Residue replacements in a minibinder against a NIPSNAP protein

The target is a NIPSNAP domain-containing protein from an unclassified Phenylobacterium.

Target sequence: MIIFSTRARVAGTLPDAVAWAAEVAQIVTKTTGVTIEVAVRVGGHNDIIWVSRLDDMAAVEKMMGQVQGDANYHAALRSAQEKHLFDSVSVEQAFWRTL

Starting binder: SDEFTEYVFILFLRVMKRLKKEGFINFFFFFDYFIFQIIKELVKKGISSEDELVKELKKVLKEAAESS

Predicted complex (target, then binder):
């Protein structure tokens, strides 16, 4: 199983970033059927993490293709950029293979 | 096949990090499927050096930007 994580630091207001994080997670889940867990960091910088679990790397590639074709996803990305919700250079993505 | 896809993803993450550090792209959230597909095709052609992949991607992205 593959765990996929995305972490980003909030640049704007935390309530706006949290609302957006939940919205984009719902868009991705609707399009792909993949459950997206969302969490905010406790202590330190205001970071948000999105976590998903996929069977393998082929499933990850399929999810990418499905999301790319979703107009709501692209609108959400544009909205986050226009509102400066996140520090874009802070975005980190990783894959984890479960033992 | 899954091993190949994983290899392409590793290269994709390295290339994206480098392009972002250089300010060539604004990589925001989740994957850029367009860039991933380009890297996948380059790797199929036998190009697996991070430096060569970055060079070819800059070329493609510049051409795409100029055509829009």
């Amino acid at each position: 199983m593959i765990i996929f994580s995305t972490r980003a630091r909030v640049a704007g207001t935390l309530p706006d970033a949290v609302a957006w994080a939940a919205e984009v997670a719902q868009i991705v889940t609707k399009t792909t059927g993949v459950t997206i867990e969302v969490a905010v960091r406790v202590g330190g910088h205001n970071d948000i993490i999105w976590v998903s679990r996929l069977d393998d790397m082929a499933a990850v590639e399929k999810m990418m293709g499905q999301v790319q074709g979703d107009a709501n996803y692209h609108a959400a990305l544009r909205s986050a950029q226009e509102k400066h919700l996140f520090d874009s250079v802070s975005v980190e993505q990783a894959f984890w293979r479960t033992l | 096949s899954d091993e190949f896809t994983e290899y392409v993803f590793i290269l994709f993450l390295r290339v994206m990090k480098r392009l972002k550090k250089e300010g060539f792209i604004n990589f925001f959230f989740f994957f850029d499927y367009f860039i991933f597909q380009i890297i996948k095709e380059l790797v199929k052609k036998g190009i697996s050096s991070e430096d060569e992949l970055v060079k070819e991607l800059k070329k493609v992205l510049k051409e795409a930007a100029e055509s829009s």

Every structure here, and every gain, loss or tie in binding, is computed rather than measured.

Here's what T5W with Y33S does to the starting binder: it lowers predicted affinity. In the binder's first helix, W5 reaches beyond target M57 to A58 and E61, but binder D2 loses its hydrogen bonds to the target backbone. In the second helix, S33 gives up the tyrosine's contact with target G65. Either replacement could be responsible, and neither is kept.

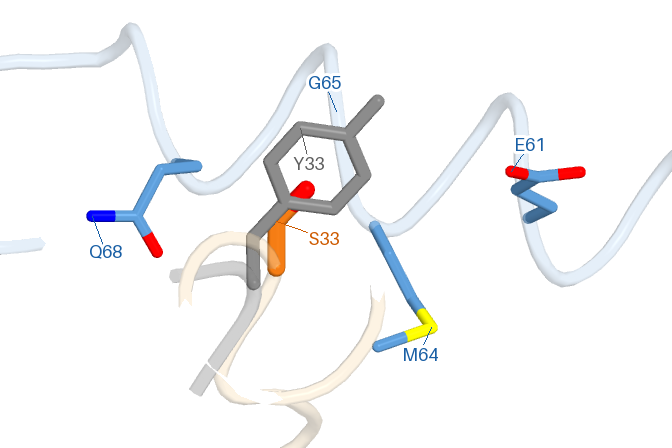
Y33S beside target E61, M64, G65 and Q68, with the old side chain gray, the new one orange and target residues blue. Here and below, any dashes link polar atoms that lie close in one sampled model; the text counts only contacts that most of the models share.

The mutant with T5I and K20R is predicted to bind more tightly than the template, meaning the best design so far. I5 lies against target M57 and adds A58, a nonpolar patch that plausibly suits isoleucine better than threonine. R20 rests on target V91, whereas lysine touches V89 and hydrogen-bonds to the V91 backbone. Their contributions can't be separated, and both enter the template.

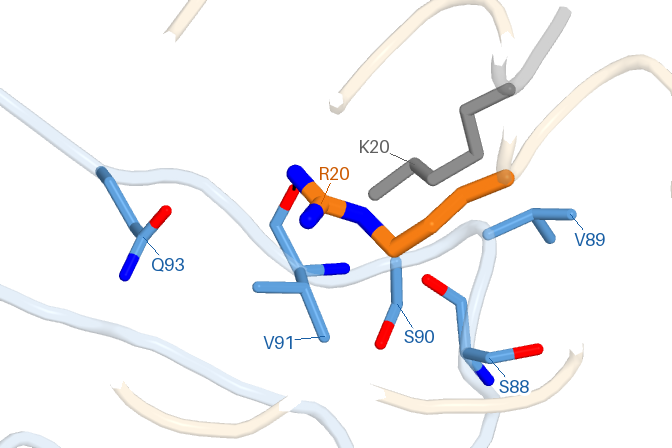
K20R beside target S88, V89, S90, V91 and Q93.

The change is N26Q with Q37M, and the modelled hold on the target is neither tighter nor looser. In the binder's loop, Q26 meets target Q81 just as asparagine does. In the second helix, M37 gives up a hydrogen bond to target E61, suggesting that bond is dispensable. The template stays.

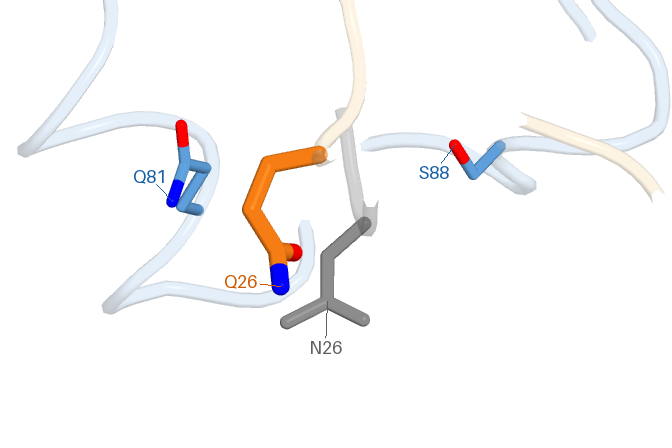
N26Q beside target Q81 and S88.

Against the target, the E6R mutant is predicted to perform worse than the template. This first-helix position still touches target M57, but its salt bridge to target R97 becomes a close pairing of positive charges. Repulsion is the likely cost, and E6 stays.

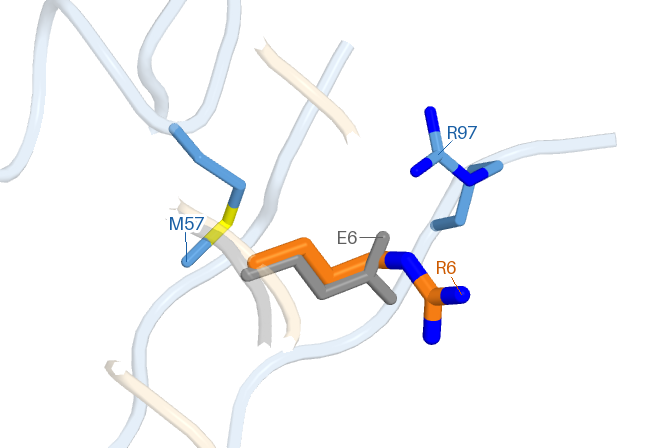
E6R beside target M57 and R97.

F27V is expected to leave binding about as strong as the template's. The loop phenylalanine lies against target W20, A80 and F86, while valine finds no lasting partner. Binder F28 gains contact with target A8 and W20, which may compensate. The replacement isn't kept.

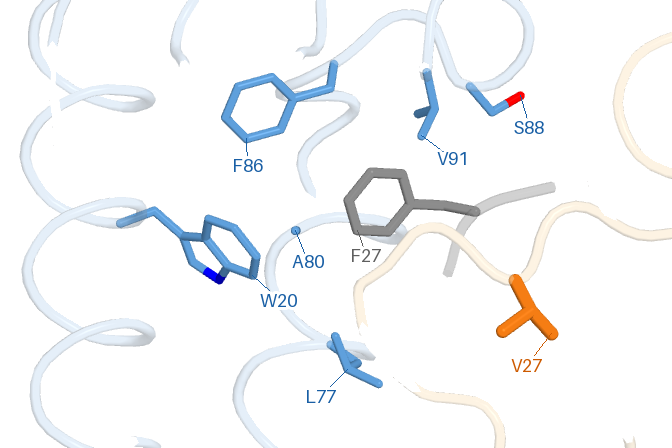
F27V beside target W20, L77, A80 and F86.

Here's what K21L does: it sharply lowers predicted affinity. The first-helix lysine only grazes target V89, and the mutant can't be placed on the target with confidence, so contacts don't explain the drop. K21 stays.

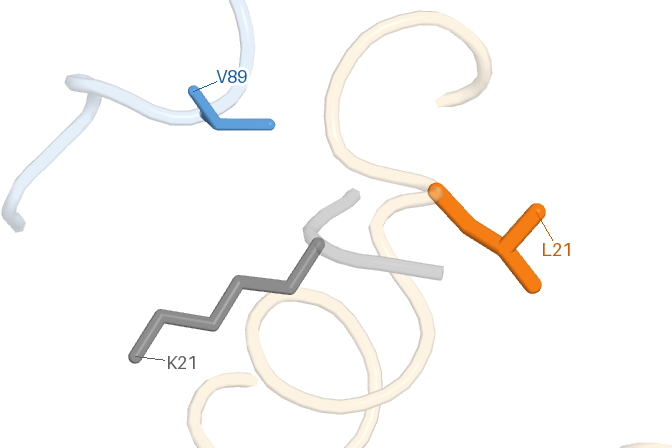
K21L near target V89, with the mutant laid onto the earlier design's pose.

Pairing K21L with D32F gives a far looser predicted binder than the template. L21 makes no stable contact. At the start of the second helix, F32 settles against target F4, M64, Q93 and F95, where aspartate only skims M64 and Q68, but binder F12, L13 and F29 lose contacts. Since K21L is damaging alone, the effect of D32F is unclear. Both are dropped.

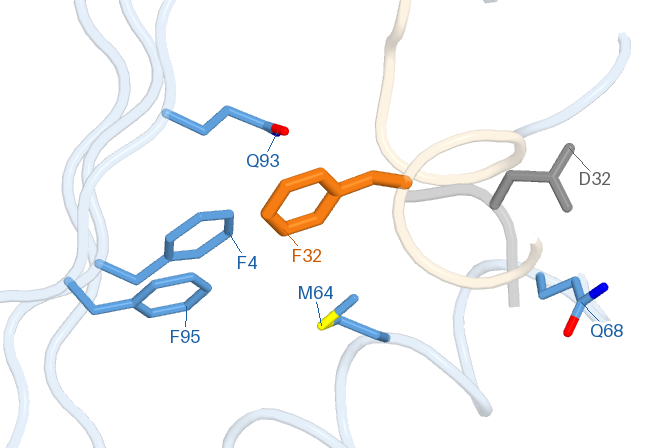
D32F beside target F4, M64, Q68, Q93 and F95.

The change is F27G with F30P, and the modelled hold is tighter. The loop rearranges: G27 hydrogen-bonds through its backbone to target S88, and P30 only brushes the target, giving up the phenylalanine's contacts with target V24, V28, W50 and Y73. Binder F28 takes over target W20 and W50 from binder F29 and also reaches target A8. Flexible glycine and rigid proline may together help seat F28 in this hydrophobic pocket. Both join the template.

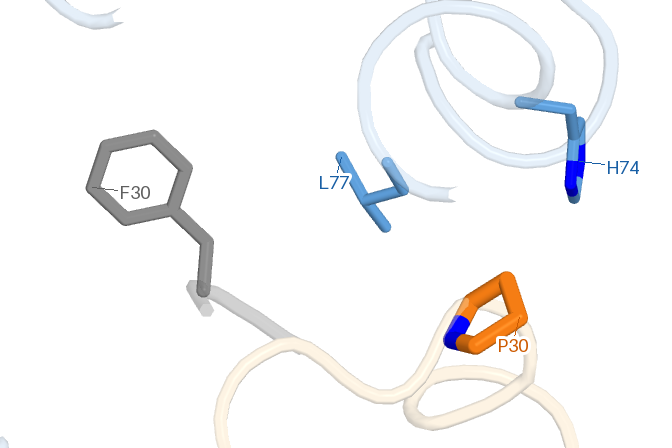
F30P beside target H74 and L77, with the old binder laid onto the new pose.

The mutant carrying E6M and F28L performs worse than the template in the predictions. M6 still touches target M57 but can't form the salt bridge to R97. L28 retains target W20, W50, F86 and V91 but no longer reaches T6 or A8. Lost charge pairing, a less well filled pocket or both could explain it, and neither replacement is kept.

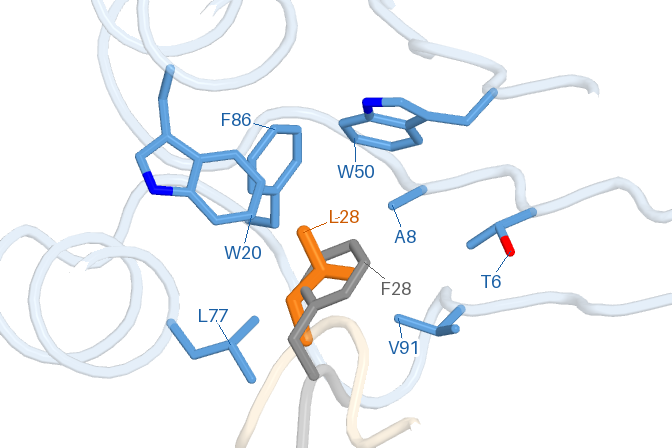
F28L among target T6, A8, W20, W50, F86 and V91.

F12W is expected to make the binder more potent than the template. In the first helix, phenylalanine touches only target M64, while the larger indole spans M64, Q93 and F95. That broader coverage probably helps, as may new backbone hydrogen bonds from binder Y33 and F34 to target Q68, although binder F36 leaves target M64. W12 is carried forward.

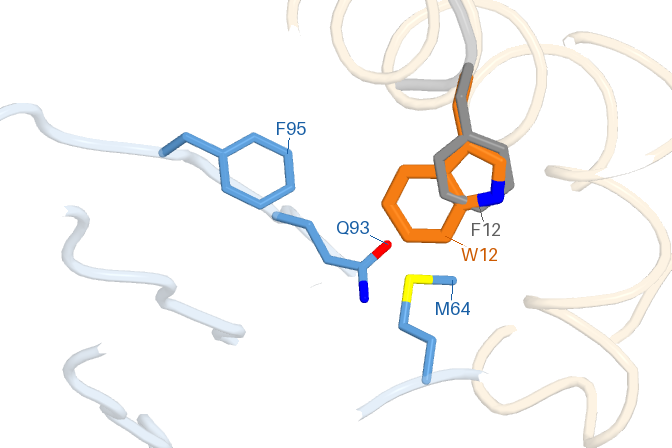
F12W beside target M64, Q93 and F95.

Here's what D2E does: it keeps predicted affinity about the same. Near the binder's N terminus, either acid hydrogen-bonds to the backbone of target M57 and A58. The longer glutamate also leans on target D56, but both sit near that residue's like charge, so the chemistry changes little. D2 stays.

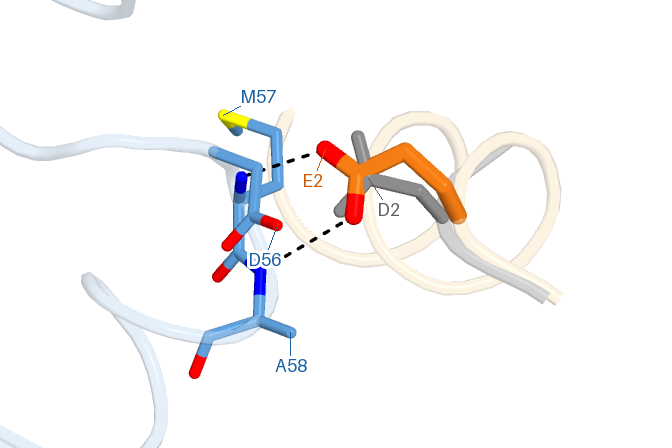
D2E beside target D56, M57 and A58.

With F28S and F34Y, the result is a looser predicted binder than the template. Small, polar S28 abandons the pocket around target W20 and W50, although binder F29 moves onto those tryptophans. In the second helix, Y34 loses the backbone hydrogen bond to target Q68. Removing the F28 ring is a plausible cause, but this pair doesn't isolate it. Both are dropped.

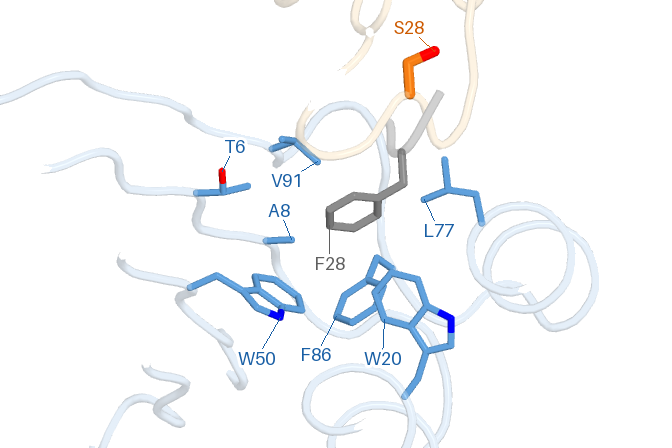
F28S among target T6, A8, W20, W50, L77, F86 and V91.

The change is F36Y, and the computed hold is neither tighter nor looser. The second-helix ring still rests on target E61, and its new hydroxyl hydrogen-bonds to that residue. Such a bond may do little more than replace bonds to water. The template keeps F36.

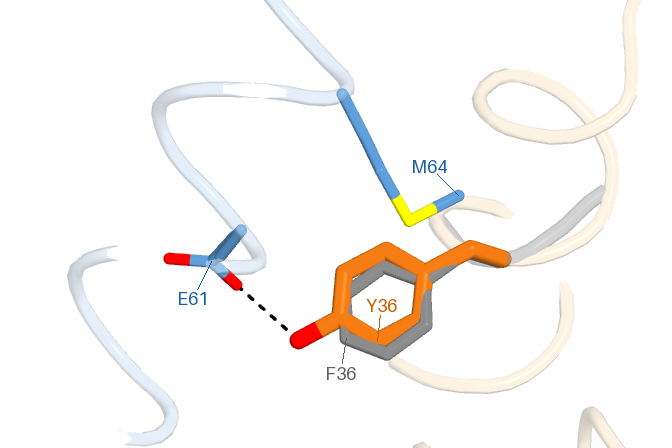
F36Y beside target E61 and M64.

Against the target, the N26P mutant is predicted to outperform the template. Both residues touch target Q81, so contacts don't explain the gain. Proline restricts the backbone and may steady the loop leading into binder F28. P26 joins the template.

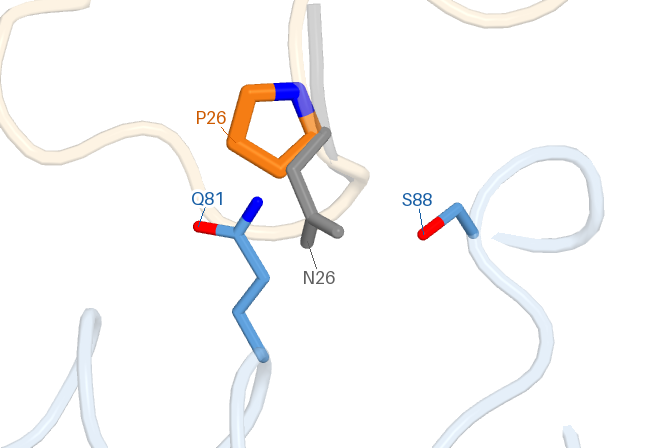
N26P beside target Q81 and S88.

D2F with E6I is expected to make the binder far less potent than the template. F2 loses the hydrogen bonds to the backbone of target M57 and A58, while I6 keeps target M57 but loses the R97 salt bridge. The binder's loop also lets go of target Q81 and S88. The acids may help position the binder in a way nonpolar side chains can't, and both stay.

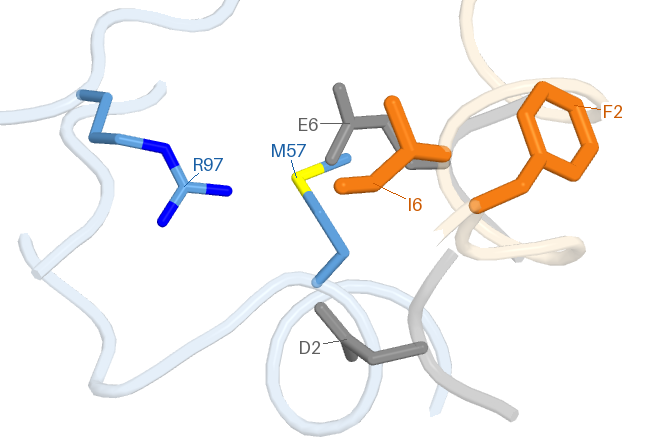
D2F and E6I near target M57 and R97, with the old binder laid onto the new pose.

Here's what F36Y with E41K does: it leaves predicted affinity essentially unchanged. Y36 again hydrogen-bonds to target E61. Position 41, in the binder's second helix, has no lasting target contact with either charge, which probably explains why the reversal is tolerated. Neither is adopted.

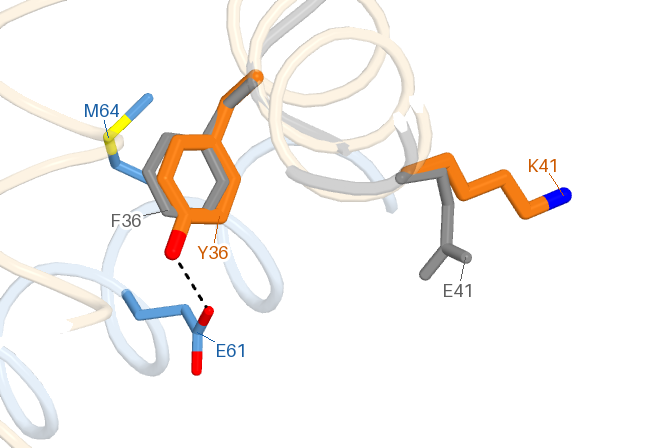
F36Y and E41K, shown with target E61 and M64.

Combining F29N with F36Y yields a looser predicted binder than the template. Where F29 only grazes target L77, N29 rests on it and hydrogen-bonds to target Y73, and Y36 again bonds to target E61. However, binder P26, G27 and F28 lose their respective contacts with target Q81, S88 and T6. Because F36Y is neutral alone, F29N is the likelier cause, perhaps by shifting the loop. Neither is kept.

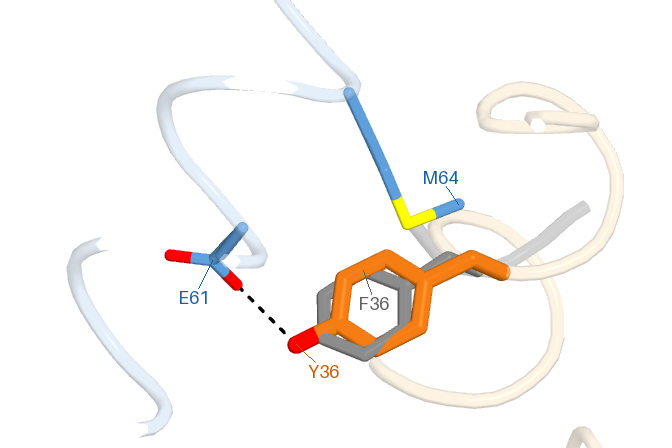
F36Y in the double mutant, beside target E61 and M64.

The best design overall carries T5I, F12W, K20R, N26P, F27G and F30P. It is predicted to bind far better than the start, with a confidently modelled interface.

Final binder: SDEFIEYVFILWLRVMKRLRKEGFIPGFFPFDYFIFQIIKELVKKGISSEDELVKELKKVLKEAAESS

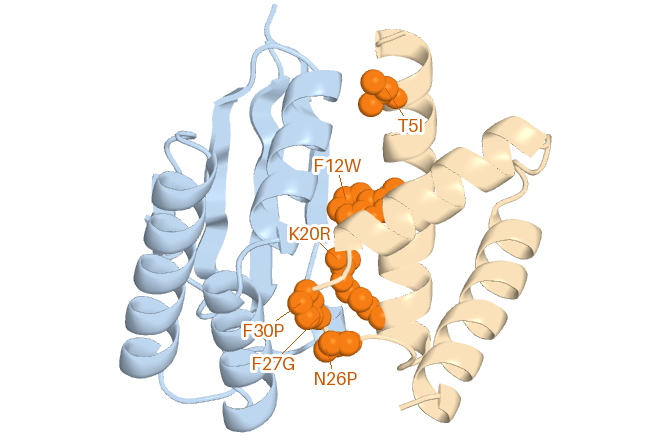
The whole final complex, with the target pale blue, the binder pale orange and side chains that differ from the start as orange spheres.

Along the binder's first helix, the predictions favor an acid at position 2 for the backbone of target M57 and A58, and glutamate at 6 for target R97. Hydrophobic I5, F9, W12 and L13 cover the surface around target M57, M64 and F95, with tryptophan preferred to phenylalanine at 12. Farther along, binder K17 pairs with target E92, and binder R20 meets target V91 and Q93.

In the loop, they favor proline at 26, glycine at 27 together with proline at 30, and phenylalanine at 28 to fill the pocket lined by target W20, W50 and F86. In the second helix, Y33 and F36 lie against the target helix bearing E61, and binder K40 forms a salt bridge with that glutamate. An added hydroxyl at 36 brings no predicted gain.

The predictions argue against arginine at binder position 6, leucine at 21 and swapping the acids at 2 and 6 for nonpolar residues. Tryptophan at 5, smaller side chains at 28 or 33 and asparagine at 29 also look unfavorable, though that evidence comes only from paired replacements.